The target was a metalloregulator ArsR/SmtB family transcription factor from Gammaproteobacteria.

Target sequence: MASHAVELLKAMANEWRLMILCQLADGEKTVSELQSILGLSQSALSQHLAVLRRERVVSARKHAQSVSYSLAGEAAPKVMHTLHEVFCEAQGGE

Starting minibinder sequence: SEREERAERAAEQLIEIIDESDNEFAVHLIDFLLGVLIKMPEGRKILDRLFDRLEEKVRDDEDARELLEKIRREYEREKAEYESQ

This is the structural model for those sequences.
């Protein structure tokens, strides 16, 4: 149903969640890596990741004693890989 | 310039995504992209191309066309504010 894809886009439309997605455009990252890069508290990062996971924008993978996240599905990776060169590199390159 | 070349490539890739999508997704996608790209001059060039392509795509879809018209009016208003700075 088209409304599921719209909810995915709404989940992506947040400044912090976009920064998370930019970091994941290059590949899987652990929660610790994301926290270190973004400077978010663990609880704030977890809340944002929960929104993204609920709408299937990202998926979680347990690896030993850590949890890693990656872009999921077809739409989010395509959009984020395209935007990464224009938007996310400006954010990440500084 | 490299920035302009990256923006042109991004526009082409986003047009491909729009072309492969149903109209409802494509209209909401451009609305999302508006929020991401509006502040950058190269982002506004990308948006201009996407709006033109999407207007062609939804020409015969009354609901999508009406929604797109509202989004484009908002875009043009915001674009004018940024370009007057």
């Amino acid at each position: 149903m088209a409304s599921h894809a719209v909810e995915l886009l709404k989940a992506m439309a947040n400044e912090w969640r976009l920064m998370i997605l930019c970091q994941l455009a290059d590949g899987e990252k652990t929660v610790s890596e994301l926290q270190s890069i973004l400077g978010l508290s663990q609880s704030a990062l977890s809340q944002h990741l929960a929104v993204l996971r609920r709408e299937r924008v990202v998926s979680a993978r347990k690896h030993a004693q850590s949890v890693s996240y990656s872009l999921a599905g077809e739409a989010a990776p395509k959009v984020m890989h395209t935007l990464h060169e224009v938007f996310c590199e400006a954010q990440g390159g500084e | 310039s490299e920035r302009e070349e990256r923006a042109e490539r991004a526009a082409e890739q986003l047009i491909e995504i729009i072309d492969e999508s149903d109209n409802e997704f494509a209209v909401h996608l451009i609305d999302f992209l508006l929020g991401v790209l509006i502040k950058m001059p190269e982002g506004r060039k990308i948006l201009d191309r996407l709006f033109d392509r999407l207007e062609e795509k939804v020409r015969d879809d009354e609901d999508a066309r009406e929604l797109l018209e509202k989004i484009r009016r908002e875009y043009e208003r915001e674009k004018a504010e940024y370009e007057s700075q």

All structures and effects on binding described here were computed, not measured in a laboratory.

Predicted affinity for the target fell after the binder mutation F32L. Phe32, in the binder's second helix, had lain against a nonpolar patch formed by the target's Leu9, Met12, Ala13 and Leu18. Leucine kept most of these contacts but no longer reached Leu18, which suggested that the patch needed the length and breadth of the aromatic ring. The starting sequence remained the working design, the best so far, from which each mutant was made and against which it was judged.

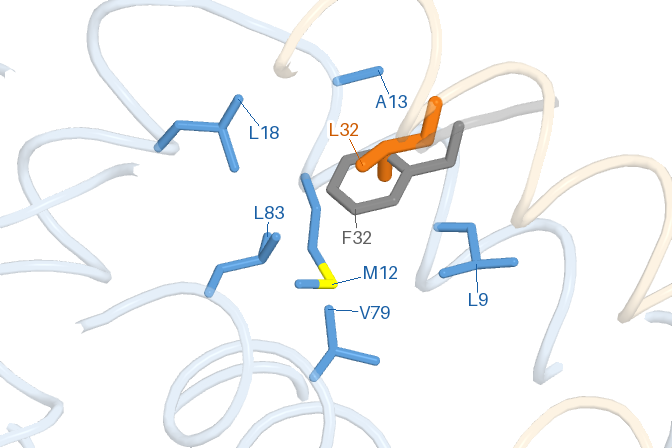
F32L, with the old side chain in gray, the new one in orange and target residues, including Leu9, Met12, Ala13 and Leu18, in blue. The close-ups each come from a single predicted structure, whose polar contacts are dashed; a bond that most other predictions lack is treated as absent in the text.

L29I left the design a much weaker binder in the prediction. Leu29, a turn earlier in the same helix, had rested on the target's Leu9 and Val79, and the mutant could not be placed on the target with confidence. Isoleucine is as large and as hydrophobic as leucine but branches closer to the backbone, so the site probably depended on shape. Leucine was retained.

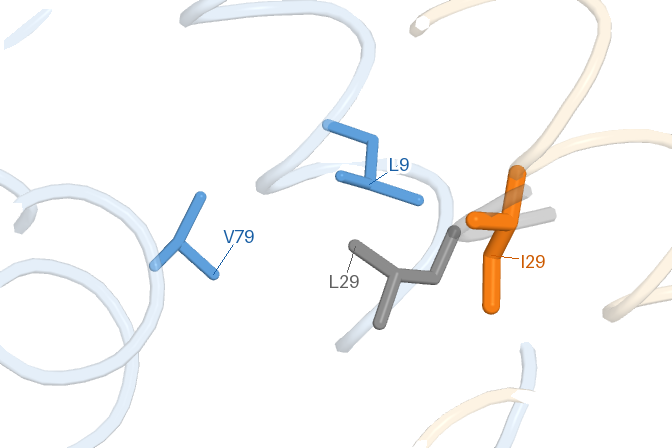
L29I beside the target's Leu9 and Val79.

L29M appeared to hurt modelled binding severely and was set aside. Again no reliable complex emerged. Methionine is nonpolar and flexible, but its unbranched chain may have been a poor substitute for the forked end of leucine against the target's Leu9 and Val79.

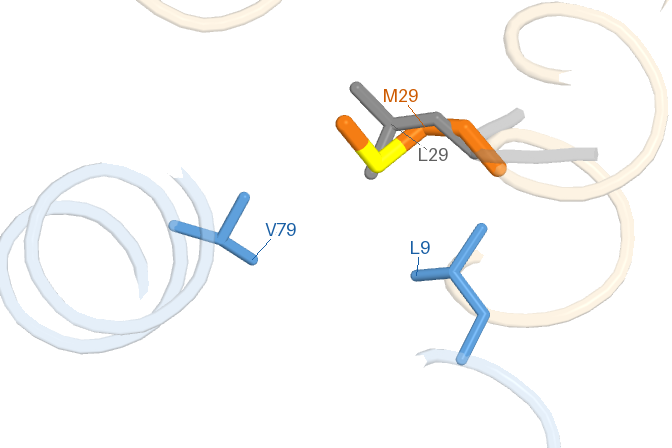
L29M with the target's Leu9 and Val79.

Computed affinity after L29Y was greatly reduced. Tyrosine brought a bulky ring and a hydroxyl group to the same nonpolar site, and the binder's position became uncertain. Taken together, the substitutions at position 29 implied a close fit to leucine that hydrophobic character alone could not reproduce. The working design kept Leu29.

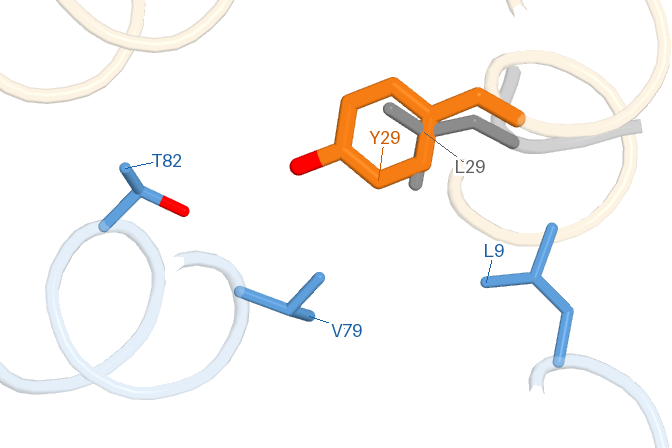
L29Y near the target's Leu9, Val79 and Thr82.

D22L made the design a far weaker predicted binder and was discarded. Asp22 lay in the loop between the binder's first two helices and had no persistent contact with the target, yet the leucine mutant gave no dependable binding arrangement. The contacts did not explain this. Aspartate often stabilizes turns by hydrogen bonding to nearby backbone, so the loss may have arisen within the binder.

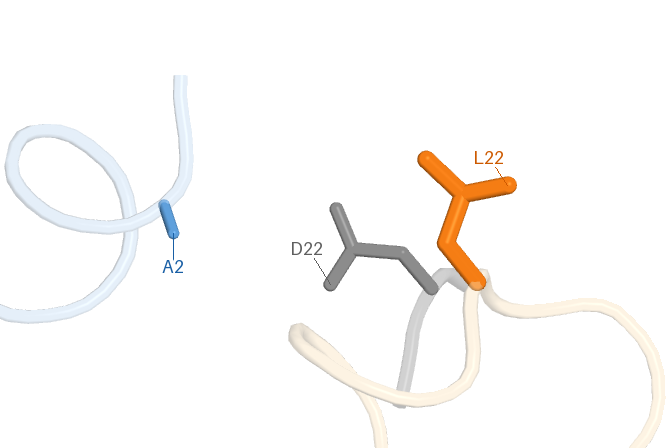
D22L and the target's Ala2.

L37Q seemed very harmful to computed binding. Leu37, late in the binder's second helix, had only grazed the target's Leu83 and Val86, but with glutamine there the complex could not be modelled confidently. A polar amide may have been unsuited to this hydrophobic edge of the interface, or may have disturbed the binder's own packing. The mutation was not kept.

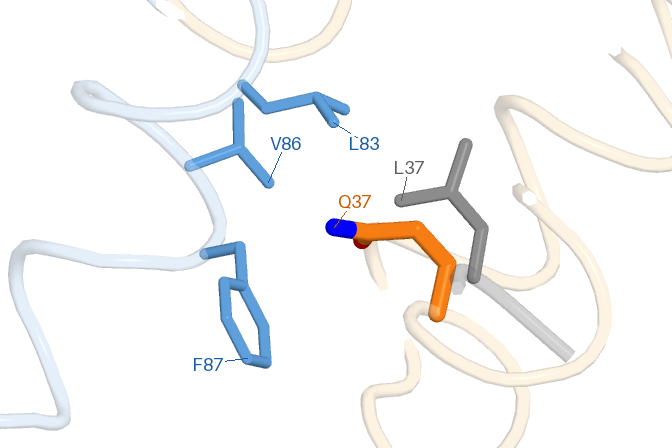
L37Q near the target's Leu83, Val86 and Phe87.

Predicted affinity was essentially unchanged after Q13N. Gln13, in the binder's first helix, had leaned on the target's Thr82, whereas asparagine, shorter by a methylene group, made only marginal contact. That contact evidently contributed little, and the working design stayed as it was.

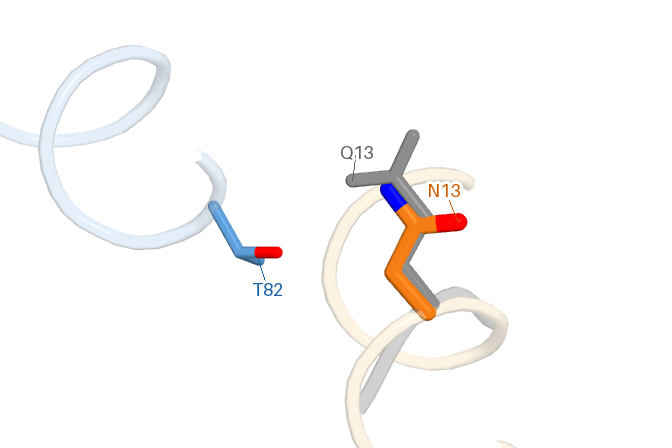
Q13N beside the target's Thr82.

L14F left the design a stronger binder in the model. Leu14, in the binder's first helix, had contacted the target's Thr82, and phenylalanine kept that contact while extending to Leu83. The binder's Phe32 also gained contact with Leu83 and its Glu24 with Val6, although the salt bridge from binder Arg9 to target Glu85 was lost. The larger ring probably filled spare room along the target helix, burying enough nonpolar surface to outweigh the ion pair. This mutant became the working design.

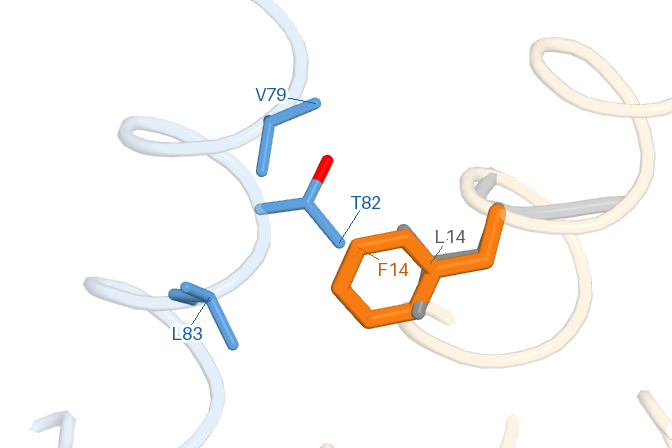
L14F with the target's Val79, Thr82 and Leu83.

I30Q appeared to help predicted binding greatly. Neither isoleucine nor glutamine at this position in the binder's second helix made a lasting contact with the target. The differences lay in the first helix, where binder Arg9 recovered its salt bridge with target Glu85 and binder Ala10 settled against target Val86. The effect was presumably indirect, perhaps through a change in how the binder's helices sat together, but the contacts did not reveal a mechanism. The working design now carried both L14F and I30Q.

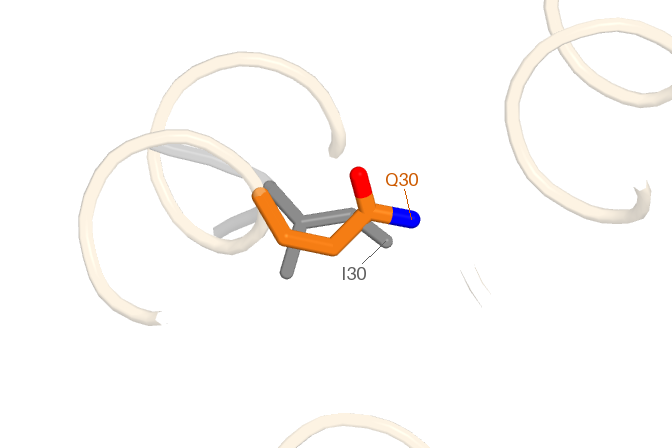
I30Q, with no target residue close enough to be drawn.

Computed affinity after Q13D was about the same. Aspartate touched the target's Thr82 as glutamine had, and the binder's Glu24 exchanged its contact with target Val6 for one with Ala2. Since both a shorter amide and a negative charge had been tolerated, position 13 seemed undemanding among these polar residues. With no clear gain, Gln13 was retained.

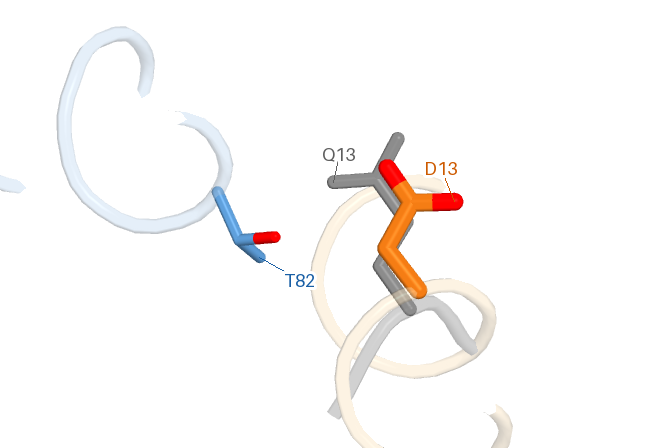
Q13D beside the target's Thr82.

I17L left the design about as good a binder as before, according to the prediction. In the working design Ile17, in the first helix, lay against the target's Lys78 and Val79, while leucine touched only Lys78. A lysine side chain has a nonpolar stem, and covering it with either aliphatic residue may have been sufficient. The mutation was not carried forward.

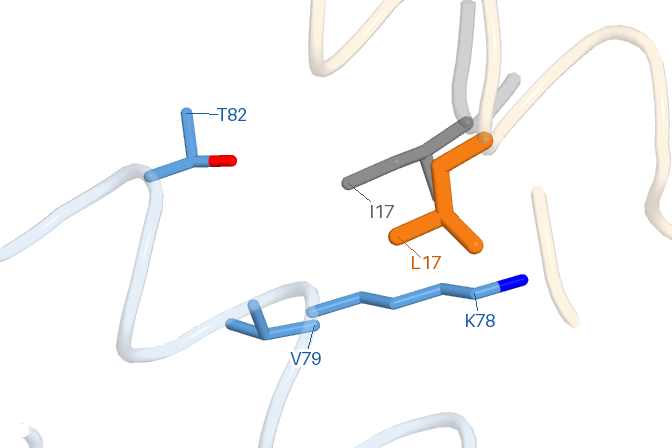
I17L near the target's Lys78, Val79 and Thr82.

F25Y seemed to damage modelled binding badly. Phe25, near the start of the binder's second helix, had nestled among the target's Ala5, Leu9 and Ala75, and tyrosine lost Ala75. Binder Arg6, Ala10 and Val36 also parted from target Glu85, Val86 and Leu18, respectively, although binder Met40 gained Val86. The added hydroxyl probably found neither room nor a hydrogen-bonding partner in this nonpolar recess and shifted the binder. Phenylalanine stayed.

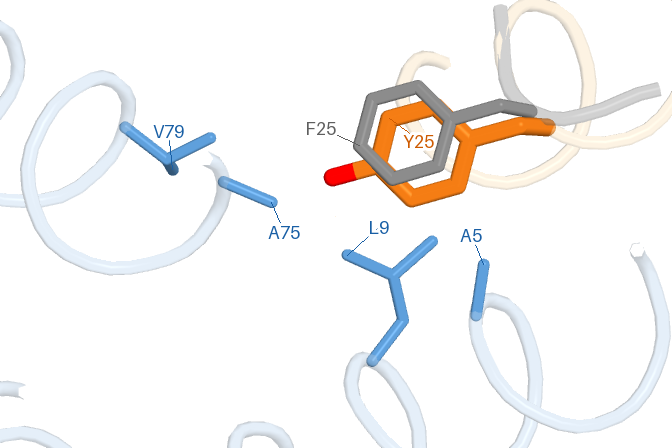
F25Y among the target's Ala5, Leu9, Ala75 and Val79.

Predicted affinity dropped sharply after I17E, which was rejected. Where isoleucine had covered the target's Lys78 and Val79, glutamate yielded no trustworthy model of the complex. A carboxylate might in principle have paired with the lysine, but the tolerance of leucine and the loss with glutamate suggested that this position served to bury nonpolar surface, where a charge is costly.

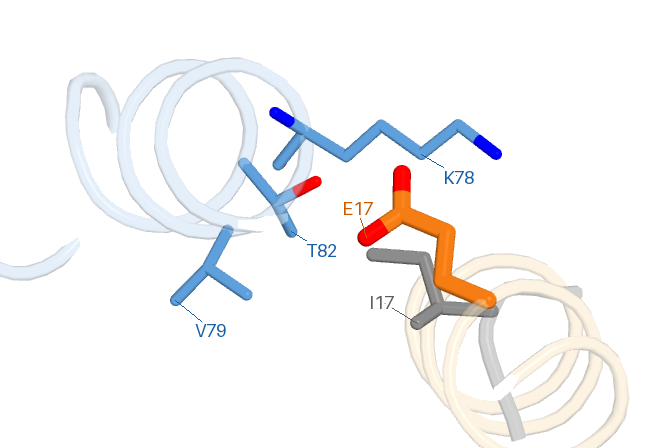
I17E, laid onto the working design's pose, with the target's Lys78, Val79 and Thr82.

V36F made the design a much poorer binder in the computation. Val36, in the binder's second helix, had fitted among the target's Leu18, Leu83 and Phe87, but the larger phenylalanine touched only Leu18. Binder Arg6 and Ala10 also lost their contacts with target Glu85 and Val86. The ring was probably too large for the space and pushed the surfaces apart, and the mutant was dropped.

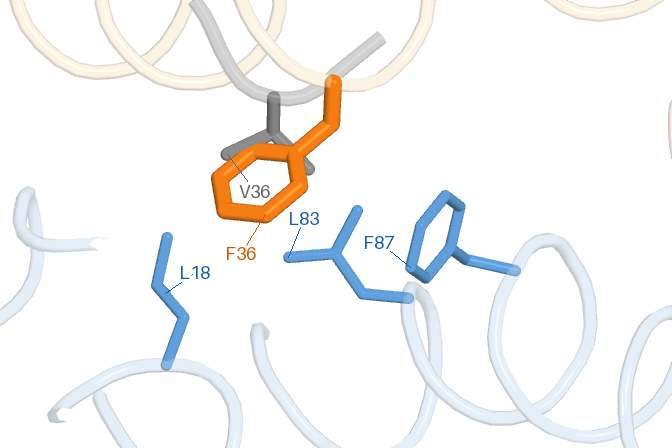
V36F with the target's Leu18, Leu83 and Phe87.

V36I appeared to impair predicted binding heavily. Isoleucine preserved valine's contacts with the target's Leu18, Leu83 and Phe87, yet binder Arg6 and Ala10 again came away from Glu85 and Val86. Even one extra methylene group seemed more than the site could take without displacing the first helix. The working design kept Val36.

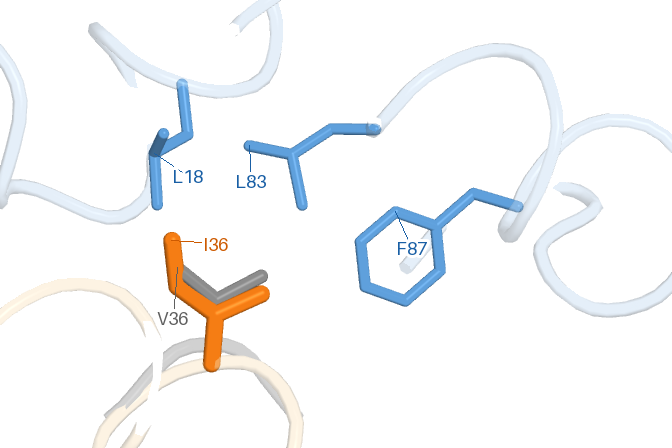
V36I among the target's Leu18, Leu83 and Phe87.

Modelled affinity after A10Y was far lower. Ala10, in the binder's first helix, had sat against the target's Val86. Tyrosine touched Glu85, Val86 and Glu89 and formed a hydrogen bond to Glu89, but binder Arg6 lost its contact with Glu85 and binder Arg9 its salt bridge to that residue. The new interactions apparently did not repay the loss of the close approach that alanine had allowed, so the mutation was not adopted.

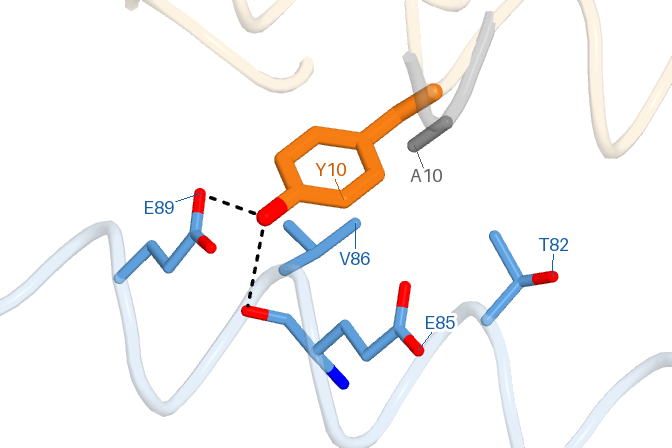
A10Y near the target's Thr82, Glu85, Val86 and Glu89.

E24M left the design a much weaker predicted binder. Glu24, at the start of the binder's second helix, had touched the target's Val6, whereas methionine found no stable partner despite being more hydrophobic. Binder Leu29 lost target Leu9, and binder Arg6 and Ala10 lost Glu85 and Val86. Glutamate is favorable at the amino end of a helix and may have helped to hold the local structure, though the contacts alone did not account for so wide an effect. Glu24 was retained.

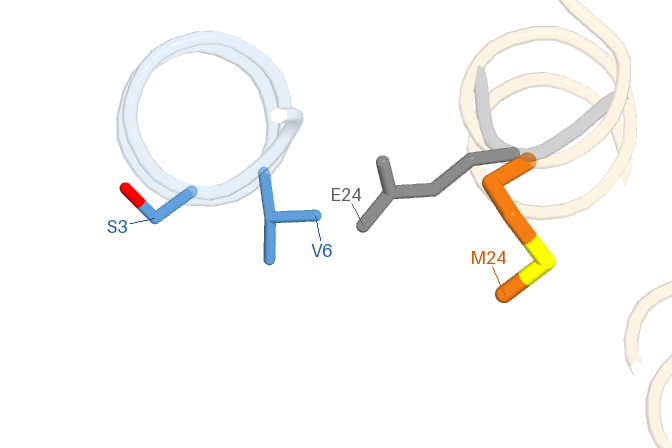
E24M beside the target's Ser3 and Val6.

E20W seemed strongly detrimental to computed binding. Glu20, at the end of the binder's first helix, had formed a salt bridge with the target's Lys78. Tryptophan made no consistent contact in its place, and binder Ala10 slipped from target Val86. The ion pair probably helped to anchor this end of the helix, a role the large neutral ring could not fill. The working design was unchanged.

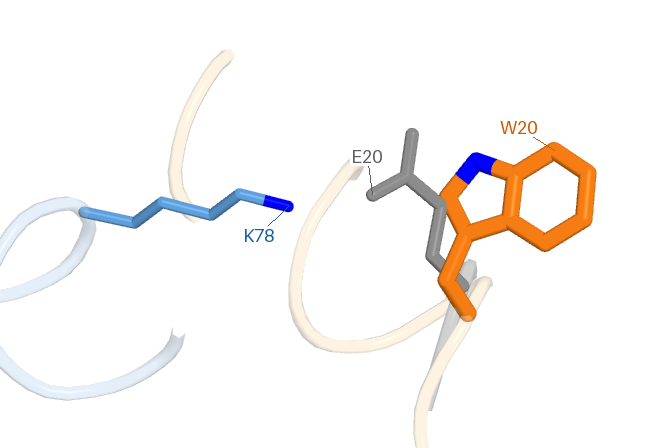
E20W and the target's Lys78.

Predicted affinity was reduced when F32L was introduced into the design carrying L14F and I30Q. Here the binder's Phe32 spanned the target's Leu9, Met12, Ala13, Leu18 and Leu83, and leucine held on to Met12 alone. As in the starting design, the smaller side chain seemed unable to cover this broad patch, and phenylalanine was kept.

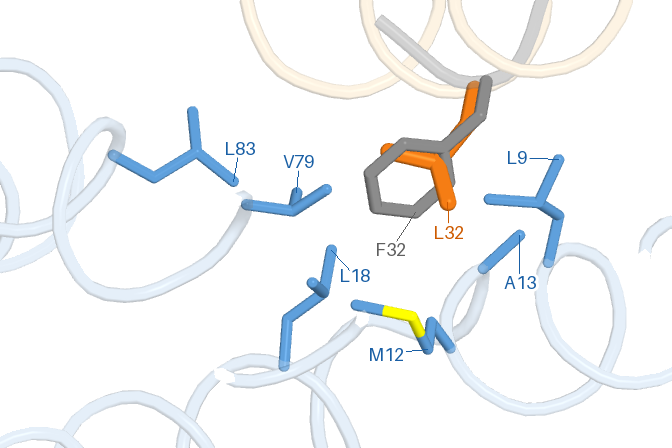
F32L with the target's Leu9, Met12, Ala13, Leu18, Val79 and Leu83.

The best design overall combined L14F and I30Q. It was predicted to bind far better than the starting design, with a confidently modelled interface.

Final minibinder sequence: SEREERAERAAEQFIEIIDESDNEFAVHLQDFLLGVLIKMPEGRKILDRLFDRLEEKVRDDEDARELLEKIRREYEREKAEYESQ

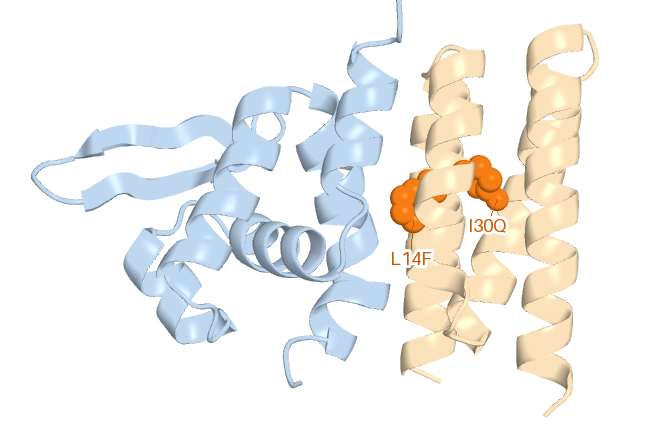
The whole final complex, with the target in pale blue, the binder in pale orange and the side chains changed by L14F and I30Q as orange spheres.

For this target, the predictions favored a closely fitted hydrophobic face with charged residues at its rim. On the binder's second helix, that meant phenylalanine at 25 against the target's Ala5, Leu9 and Ala75, leucine at 29 against Leu9 and Val79, and phenylalanine at 32 across the patch from Leu9 to Leu18 and Leu83. Small valine suited position 36 among Leu18, Leu83 and Phe87, with nonpolar Leu37 beside it. Binder His28, Leu33, Met40 and Ile46 also contacted the target but were not varied.

On the first helix, the models favored phenylalanine at 14 against the target's Val79, Thr82 and Leu83, isoleucine or leucine at 17 over Lys78, and alanine at 10 against Val86. Binder Arg9 and Glu20 supplied salt bridges to target Glu85 and Lys78, while position 13 accepted glutamine, asparagine or aspartate. Gln30 and Asp22 were preferred despite having no lasting target contact, and Glu24 was preferred at the edge of the interface.

The predictions argued against extra bulk at binder positions 10 and 36, a hydroxyl at 25, a smaller side chain at 32, any of the tested replacements for Leu29, and a charged residue at 17 or a polar one at 37. They also disfavored trading the acidic residues at 20, 22 and 24 for hydrophobic ones. Added nonpolar surface improved predicted binding only at position 14, where the target appeared to have room for it.